Substitutions in a minibinder against a Rhizobiaceae Transfer Agent protein

The binder covers a mostly helical surface of the Transfer Agent protein from Rhizobiaceae, where aliphatic and aromatic side chains lie between polar and charged edges. It is a three-helix miniprotein of 67 residues. All structures and changes in binding described here come from computation, not experiment.

Target sequence: MANSNRGSVSLKAGDKEYTLSFSVNALCELEDAFGMPIQKIGSIFNDAENITVKDVRKLICAALHDHHPEVEINEAGKIATDAGLPSCMEKIGKAFQLAFPEARGNANPRIARSSAR

Starting binder sequence: QSIPVALFTIVTGVRAKLLTQMARRGGADPEEVRRLKAAFRENIDILEANGLPPEDVRRRRAVLELR

Co-folded model of the target and the binder:
């Protein structure tokens, strides 16, 4: 709970721990990596057949750069392998929820906040 | 399409891909699948509440029926 007020989430990858967040700078980086506005990026991910592993790696890399600016795209891939893609996406989804709480309406229900952090 | 919808669409799309791959293998831990489906369902509800077209909502919800 200590990191929820800044929109950041912890990700464990092996013995290491990383901090993920999606600040405005992270969103800008995502747009740079895809070469298009965030709304257009969303359209690519609307159809699972269009999603590539490279697309997912870019997403993870952007989420890492807010607190780990030296992580490169290949290292982001290694971090994702060590943490597992399902875990990475769970944490990225949480970071989005913290960054845009109004998208869920009022407060977060207690459902997704389980102690499984 | 608003920025929050785009972001949740990104996450939901990747989760749909992962759930489909897990279902095709058939060896995934049932508890892990249930937990991931619960998180996936929550994201779809958020997208629906924020205006994702009904056909896109239905397509994503169909992933929840995979075994």
């Amino acid at each position: 709970m200590a990191n929820s007020n800044r929109g950041s989430v912890s990700l464990k990858a092996g013995d290491k721990e990383y901090t993920l967040s999606f600040s405005v700078n992270a969103l800008c980086e995502l747009e740079d990596a895809f070469g298009m506005p965030i709304q257009k990026i969303g359209s690519i991910f609307n159809d699972a057949e269009n999603i590539t592993v490279k697309d997912v790696r870019k997403l993870i890399c952007a989420a890492l750069h807010d607190h780990h600016p030296e992580v490169e795209i290949n290292e982001a891939g290694k971090i994702a392998t060590d943490a597992g893609l399902p875990s990475c996406m769970e944490k990225i989804g949480k970071a989005f929820q913290l960054a845009f709480p109004e998208a869920r309406g009022n407060a977060n229900p207690r459902i997704a906040r389980s102690s499984a952090r | 399409q608003s920025i929050p919808v785009a972001l949740f669409t990104i996450v939901t799309g990747v989760r749909a891909k992962l759930l489909t791959q897990m279902a095709r293998r058939g060896g995934a831990d049932p508890e892990e699948v249930r937990r991931l489906k619960a998180a996936f369902r929550e994201n779809i509800d958020i997208l629906e509440a924020n205006g994702l077209p009904p056909e896109d909502v239905r397509r994503r919800r169909a992933v929840l029926e995979l075994r």

Helix 1 of the binder lies along the nonpolar area, which includes target residues I38, F45, M89, F96 and F100. Helix 2 runs past target P86, E90, A103 and R104, and helix 3 reaches target N46. Each mutant carries one substitution in the binder and is compared with the parent sequence, meaning the best design up to that point.

1. N50W replaces a helix 2 asparagine that rests against target A103 and hydrogen-bonds to its backbone. The mutant is predicted to bind more weakly. Tryptophan still touches A103, but the hydrogen bond disappears, as do the contacts of binder V11 with target M89 and binder I46 with target R104. The large ring is probably a poor exchange for a small amide that can pair with the backbone.

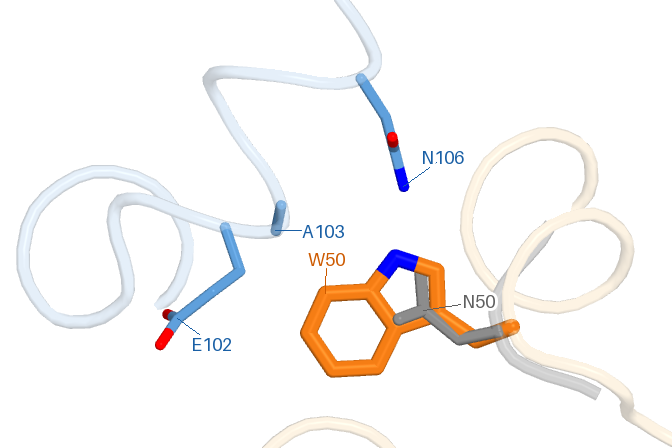
N50W near target E102, A103 and N106, with the old side chain in gray, the new one in orange and target residues in blue. Dashes in these pictures mark polar contacts in a single prediction; a bond that most other predictions lack is treated as absent in the text.

2. I3N alters the beginning of helix 1, where isoleucine lies against target F100. Predicted binding is about the same. The asparagine only grazes target L27, I38 and Q39, while binder N43 gains a hydrogen bond to target Q97 and binder L36 leaves target P86. Either the isoleucine contact is worth little or the new bond offsets its loss.

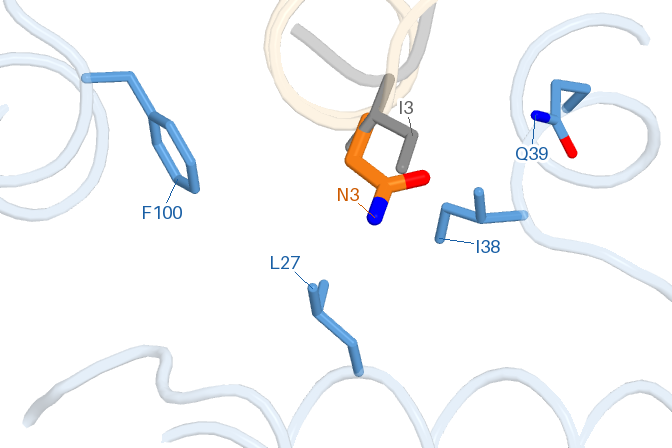
I3N with target L27, I38, Q39 and F100.

3. V11F concerns a valine in the middle of helix 1, seated against target M89, G93 and F96. Weaker binding is predicted for this mutant. Its placement on the target is too uncertain for new contacts to be read. Because glycine has no side chain, the helices can approach closely at G93, and a rigid aromatic ring may not fit between them.

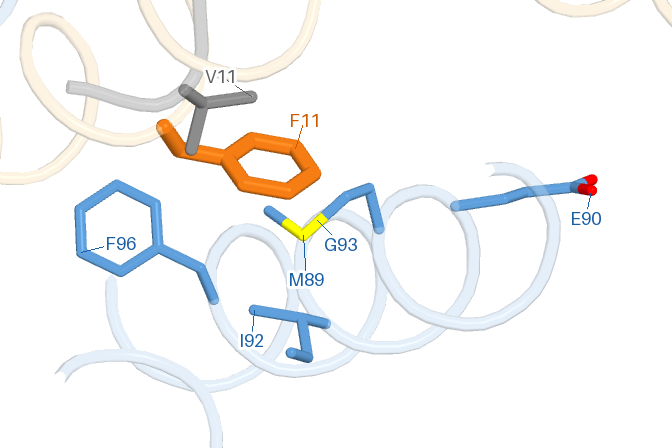
V11F with target M89, E90, I92, G93 and F96.

4. L18F exchanges a leucine farther along helix 1 that contacts target L85 and M89. The mutant is predicted to bind about as tightly as the parent sequence. Phenylalanine keeps both partners and also reaches target V56 and P86. This site appears to have room for a ring, although the wider contact brings no evident benefit.

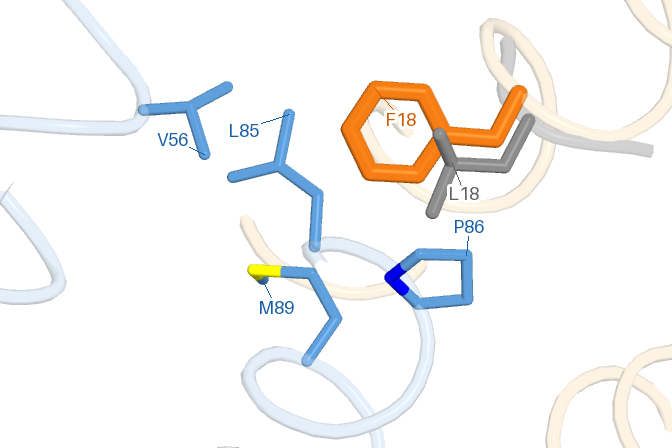
L18F with target V56, L85, P86 and M89.

5. I46L swaps isomers in helix 2, where isoleucine sits against target A103 and R104. The prediction shows no appreciable change in binding. Leucine retains these contacts and adds target A107, while binder L36 loses target P86. The two side chains have the same size and nonpolar character, and the position of the branch seems unimportant here.

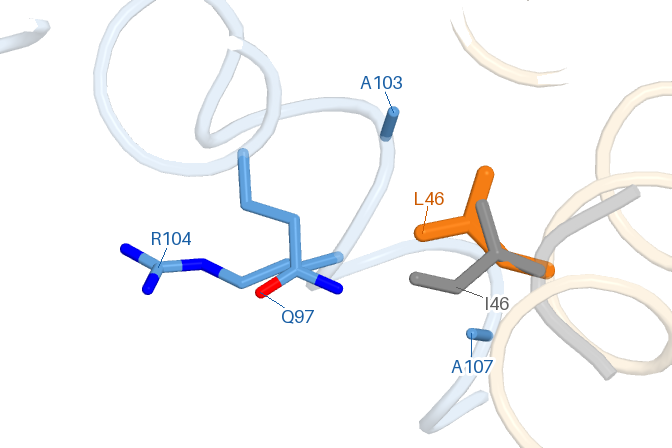
I46L with target Q97, A103, R104 and A107.

6. A6R changes a helix 1 alanine that faces target I38. This mutant is predicted to bind more weakly, and the model yields no dependable arrangement of the complex. A methyl group suits a close approach to isoleucine. Arginine plausibly crowds that space or brings a charge against nonpolar surface.

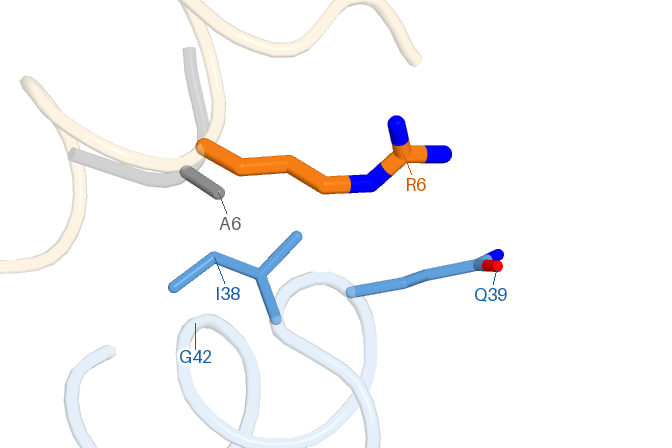
A6R with target I38, Q39 and G42.

7. T9Q replaces the helix 1 threonine that touches target N46. Binding is predicted to remain much as it was. Glutamine lies against target G42 instead, and the contact between binder L36 and target P86 again drops out. The position seems to be a permissive edge, where one neutral polar residue can stand in for another.

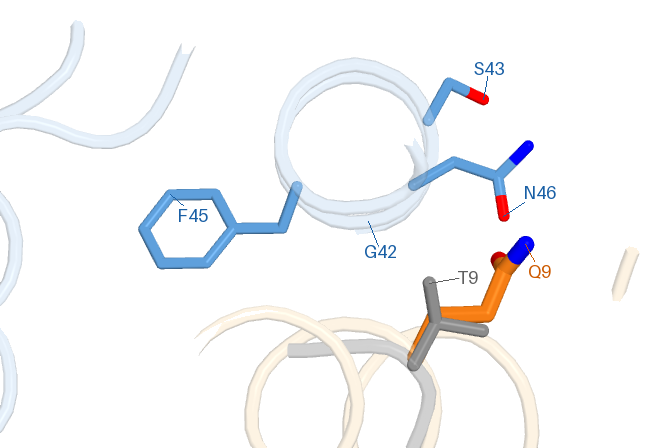
T9Q with target G42, S43, F45 and N46.

8. V11L returns to the valine against target M89, G93 and F96. The mutant and the parent sequence are predicted to bind similarly. Leucine keeps G93 and F96 but gives up M89. Binder R15 also stops resting on M89, and binder L36 on target P86. Taken with V11F, this suggests that the site accepts one extra carbon but not the bulk of a ring.

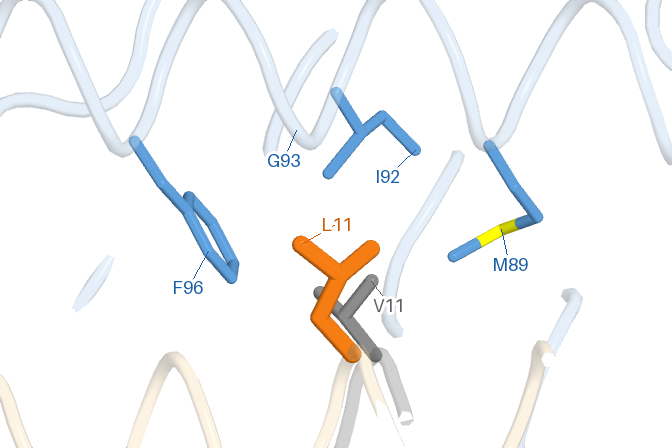
V11L with target M89, I92, G93 and F96.

9. L7F substitutes a helix 1 leucine enclosed by target L27, I38, F96 and F100. Predicted binding is weaker, and the mutant cannot be positioned reliably. Both residues are hydrophobic, so shape is the likelier difficulty: a pocket that fits branched leucine may not admit a larger, flat ring.

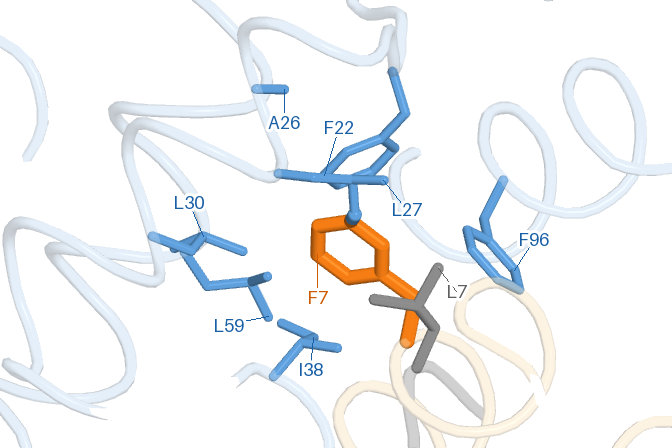
L7F with target F22, A26, L27, L30, I38, L59 and F96.

10. G13W changes a helix 1 glycine that makes only glancing contact with target F45, A48 and I51. The mutant is predicted to bind more weakly. No trustworthy structure of the complex emerges, so the reason is tentative. Sparse contact around a glycine need not mean a cavity, and tryptophan may simply hold the two proteins apart.

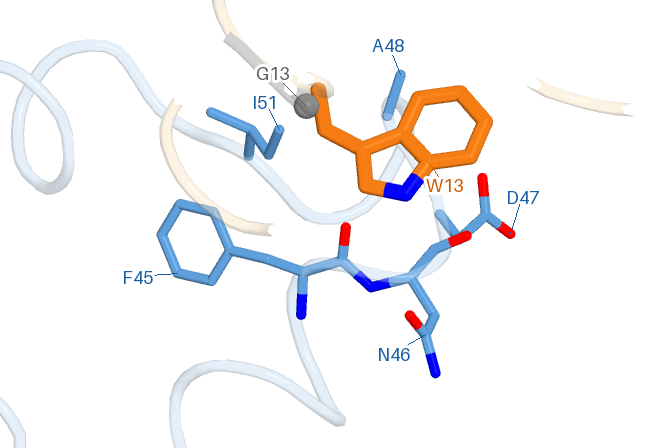
G13W with target F45, N46, D47, A48 and I51.

11. L18T revisits the leucine beside target L85 and M89. The prediction is for weaker binding, with the binder's position left in doubt. Threonine is shorter, carries a hydroxyl group and is less favorable in a helix. Since leucine and phenylalanine perform alike, the site probably needs a nonpolar side chain long enough to reach the target.

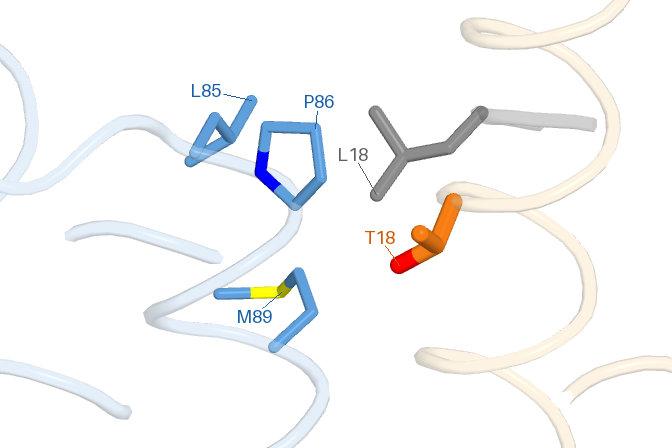
L18T with target L85, P86 and M89.

12. D56E lengthens an acidic side chain in binder helix 3 that only brushes target N46. The mutant is predicted to bind more tightly and becomes the parent sequence. Glutamate makes no persistent contact with the target, and binder L36 loses target P86, so the contacts do not explain the gain. Glutamate generally suits helices better than aspartate does, and it may steady the binder itself.

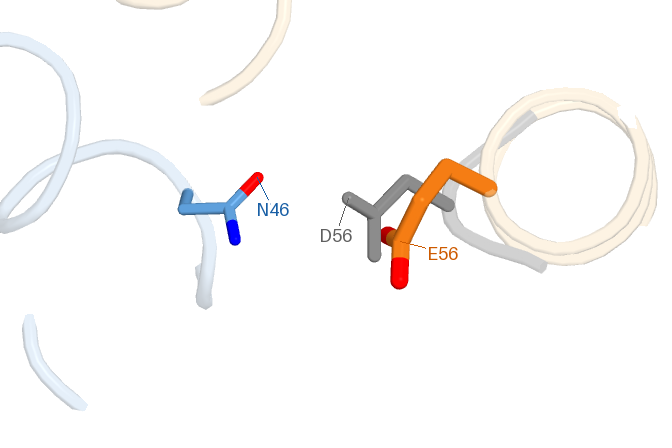
D56E with target N46.

13. V14I, made in the parent sequence carrying D56E, adds a carbon to a helix 1 valine that meets target F45, V56 and M89. Binding is predicted to weaken. Isoleucine retains F45 and M89 but loses V56. Binder V11 also parts from M89, although binder K17 gains contact with target A48. Even this small enlargement appears to unseat the helix from a closely fitted site.

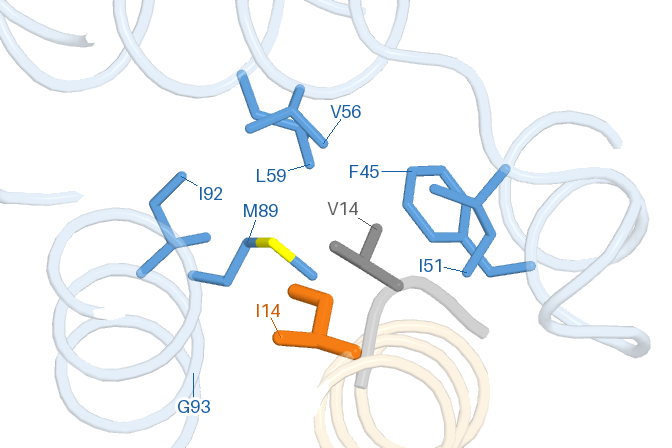
V14I with target F45, I51, V56, L59, M89, I92 and G93.

14. A16D replaces a helix 1 alanine just within reach of target A48. The predicted strength of binding is essentially unchanged. Aspartate now rests against A48, and binder K17 and R60 gain hydrogen bonds to the backbone of target A48 and N46, respectively. Binder F8 loses target A103. The charge is probably tolerated because this edge is open to water, and the added bonds give no net advantage.

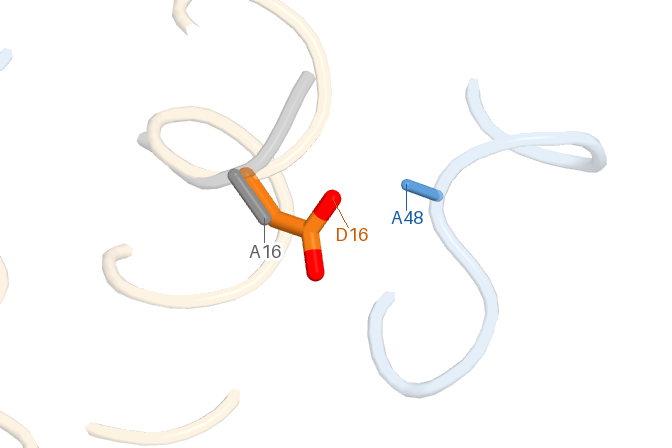
A16D with target A48.

15. R15Q changes a helix 1 arginine that hydrogen-bonds to the backbone of target M89. This mutant is predicted to bind far more tightly, and it becomes the parent sequence, now carrying D56E/R15Q. Glutamine preserves the hydrogen bond. Around it, binder V11 gains target I92, binder V14 gains target I51, and binder K17 bonds to the backbone of target A48. The contacts of binder F8 with target A103 and binder L18 with target P86 are lost. A shorter, neutral donor may let helix 1 settle more closely, while avoiding the cost of partly burying a charge.

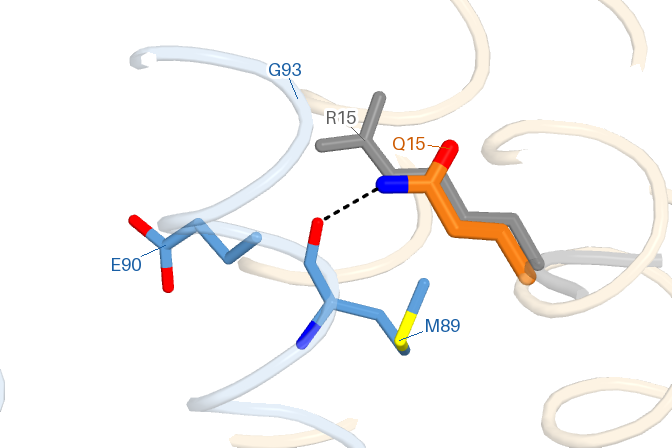
R15Q with target M89, E90 and G93.

16. Q1N shortens the first residue of the binder, which sits in a loop and scarcely meets target Q39. Little difference in binding is predicted. Asparagine makes the same faint contact, as might be expected of a similar amide at a presumably mobile chain end.

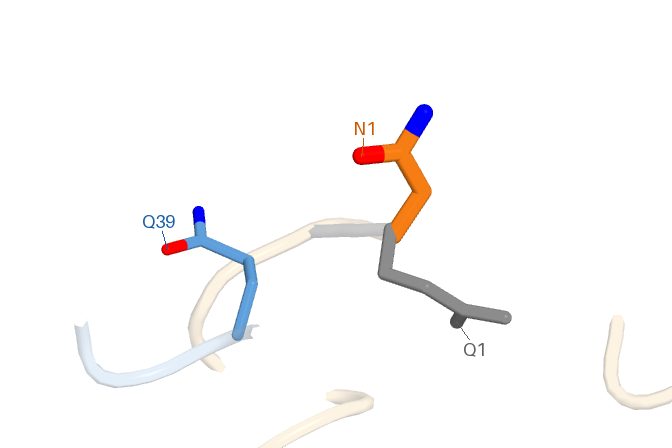
Q1N with target Q39.

17. L7K again replaces the leucine among target L27, I38, F96 and F100. The mutant is predicted to bind more weakly than the parent sequence. Lysine touches target F22, bonds to its backbone and keeps F96, but loses the rest of the pocket. Binder I3 leaves target F100 and binder K17 leaves target A48, while binder I10 and L18 gain target I38 and P86, respectively. The hydrogen bond probably cannot repay the lost packing and the burial of a charge. With L7F, this suggests that both shape and nonpolar character matter here.

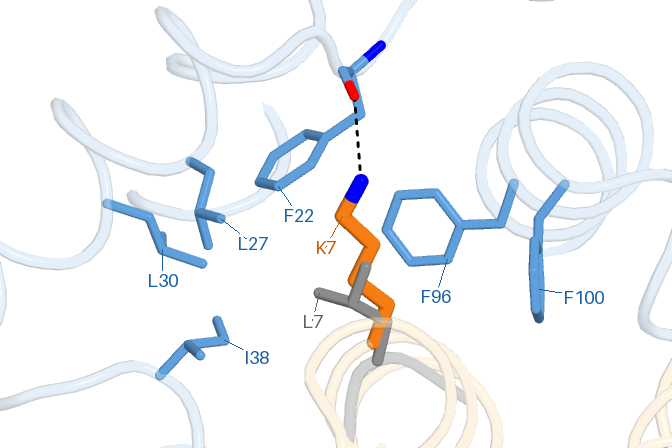
L7K with target F22, L27, L30, I38, F96 and F100.

The best design overall is D56E/R15Q. It is predicted to bind far more tightly than the starting binder, and its interface is modelled with confidence.

Final binder sequence: QSIPVALFTIVTGVQAKLLTQMARRGGADPEEVRRLKAAFRENIDILEANGLPPEEVRRRRAVLELR

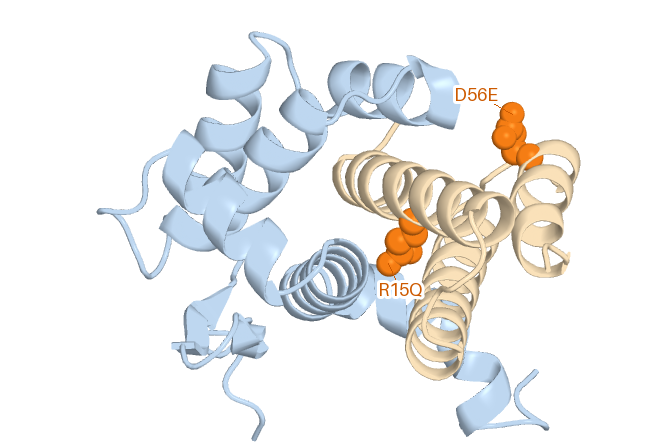
The final complex, with the target in pale blue, the binder in pale orange and the side chains that differ from the start as orange spheres.

For this target, the predictions favor a closely fitted nonpolar face on binder helix 1. Position 7 suits leucine in the pocket of target L27, I38, F96 and F100. Position 11 takes valine or leucine against target G93 and F96, position 14 prefers valine to isoleucine beside target F45, and position 18 takes leucine or phenylalanine against target L85 and M89. Small residues are favored at positions 6 and 13. Binder F8 and I10 complete this face in the model, although neither is tested by substitution.

Around that core, the predictions favor neutral amides that can bond to the target backbone: glutamine at binder position 15 for target M89, and asparagine at position 50 for target A103. Glutamate is preferred to aspartate at binder position 56, possibly for the sake of the binder's own helix, while positions 1, 3, 9, 16 and 46 tolerate the alternatives tried. The changes to avoid are added bulk at the close fits, tryptophan at position 50, positive charges in the nonpolar core and a short polar residue at position 18.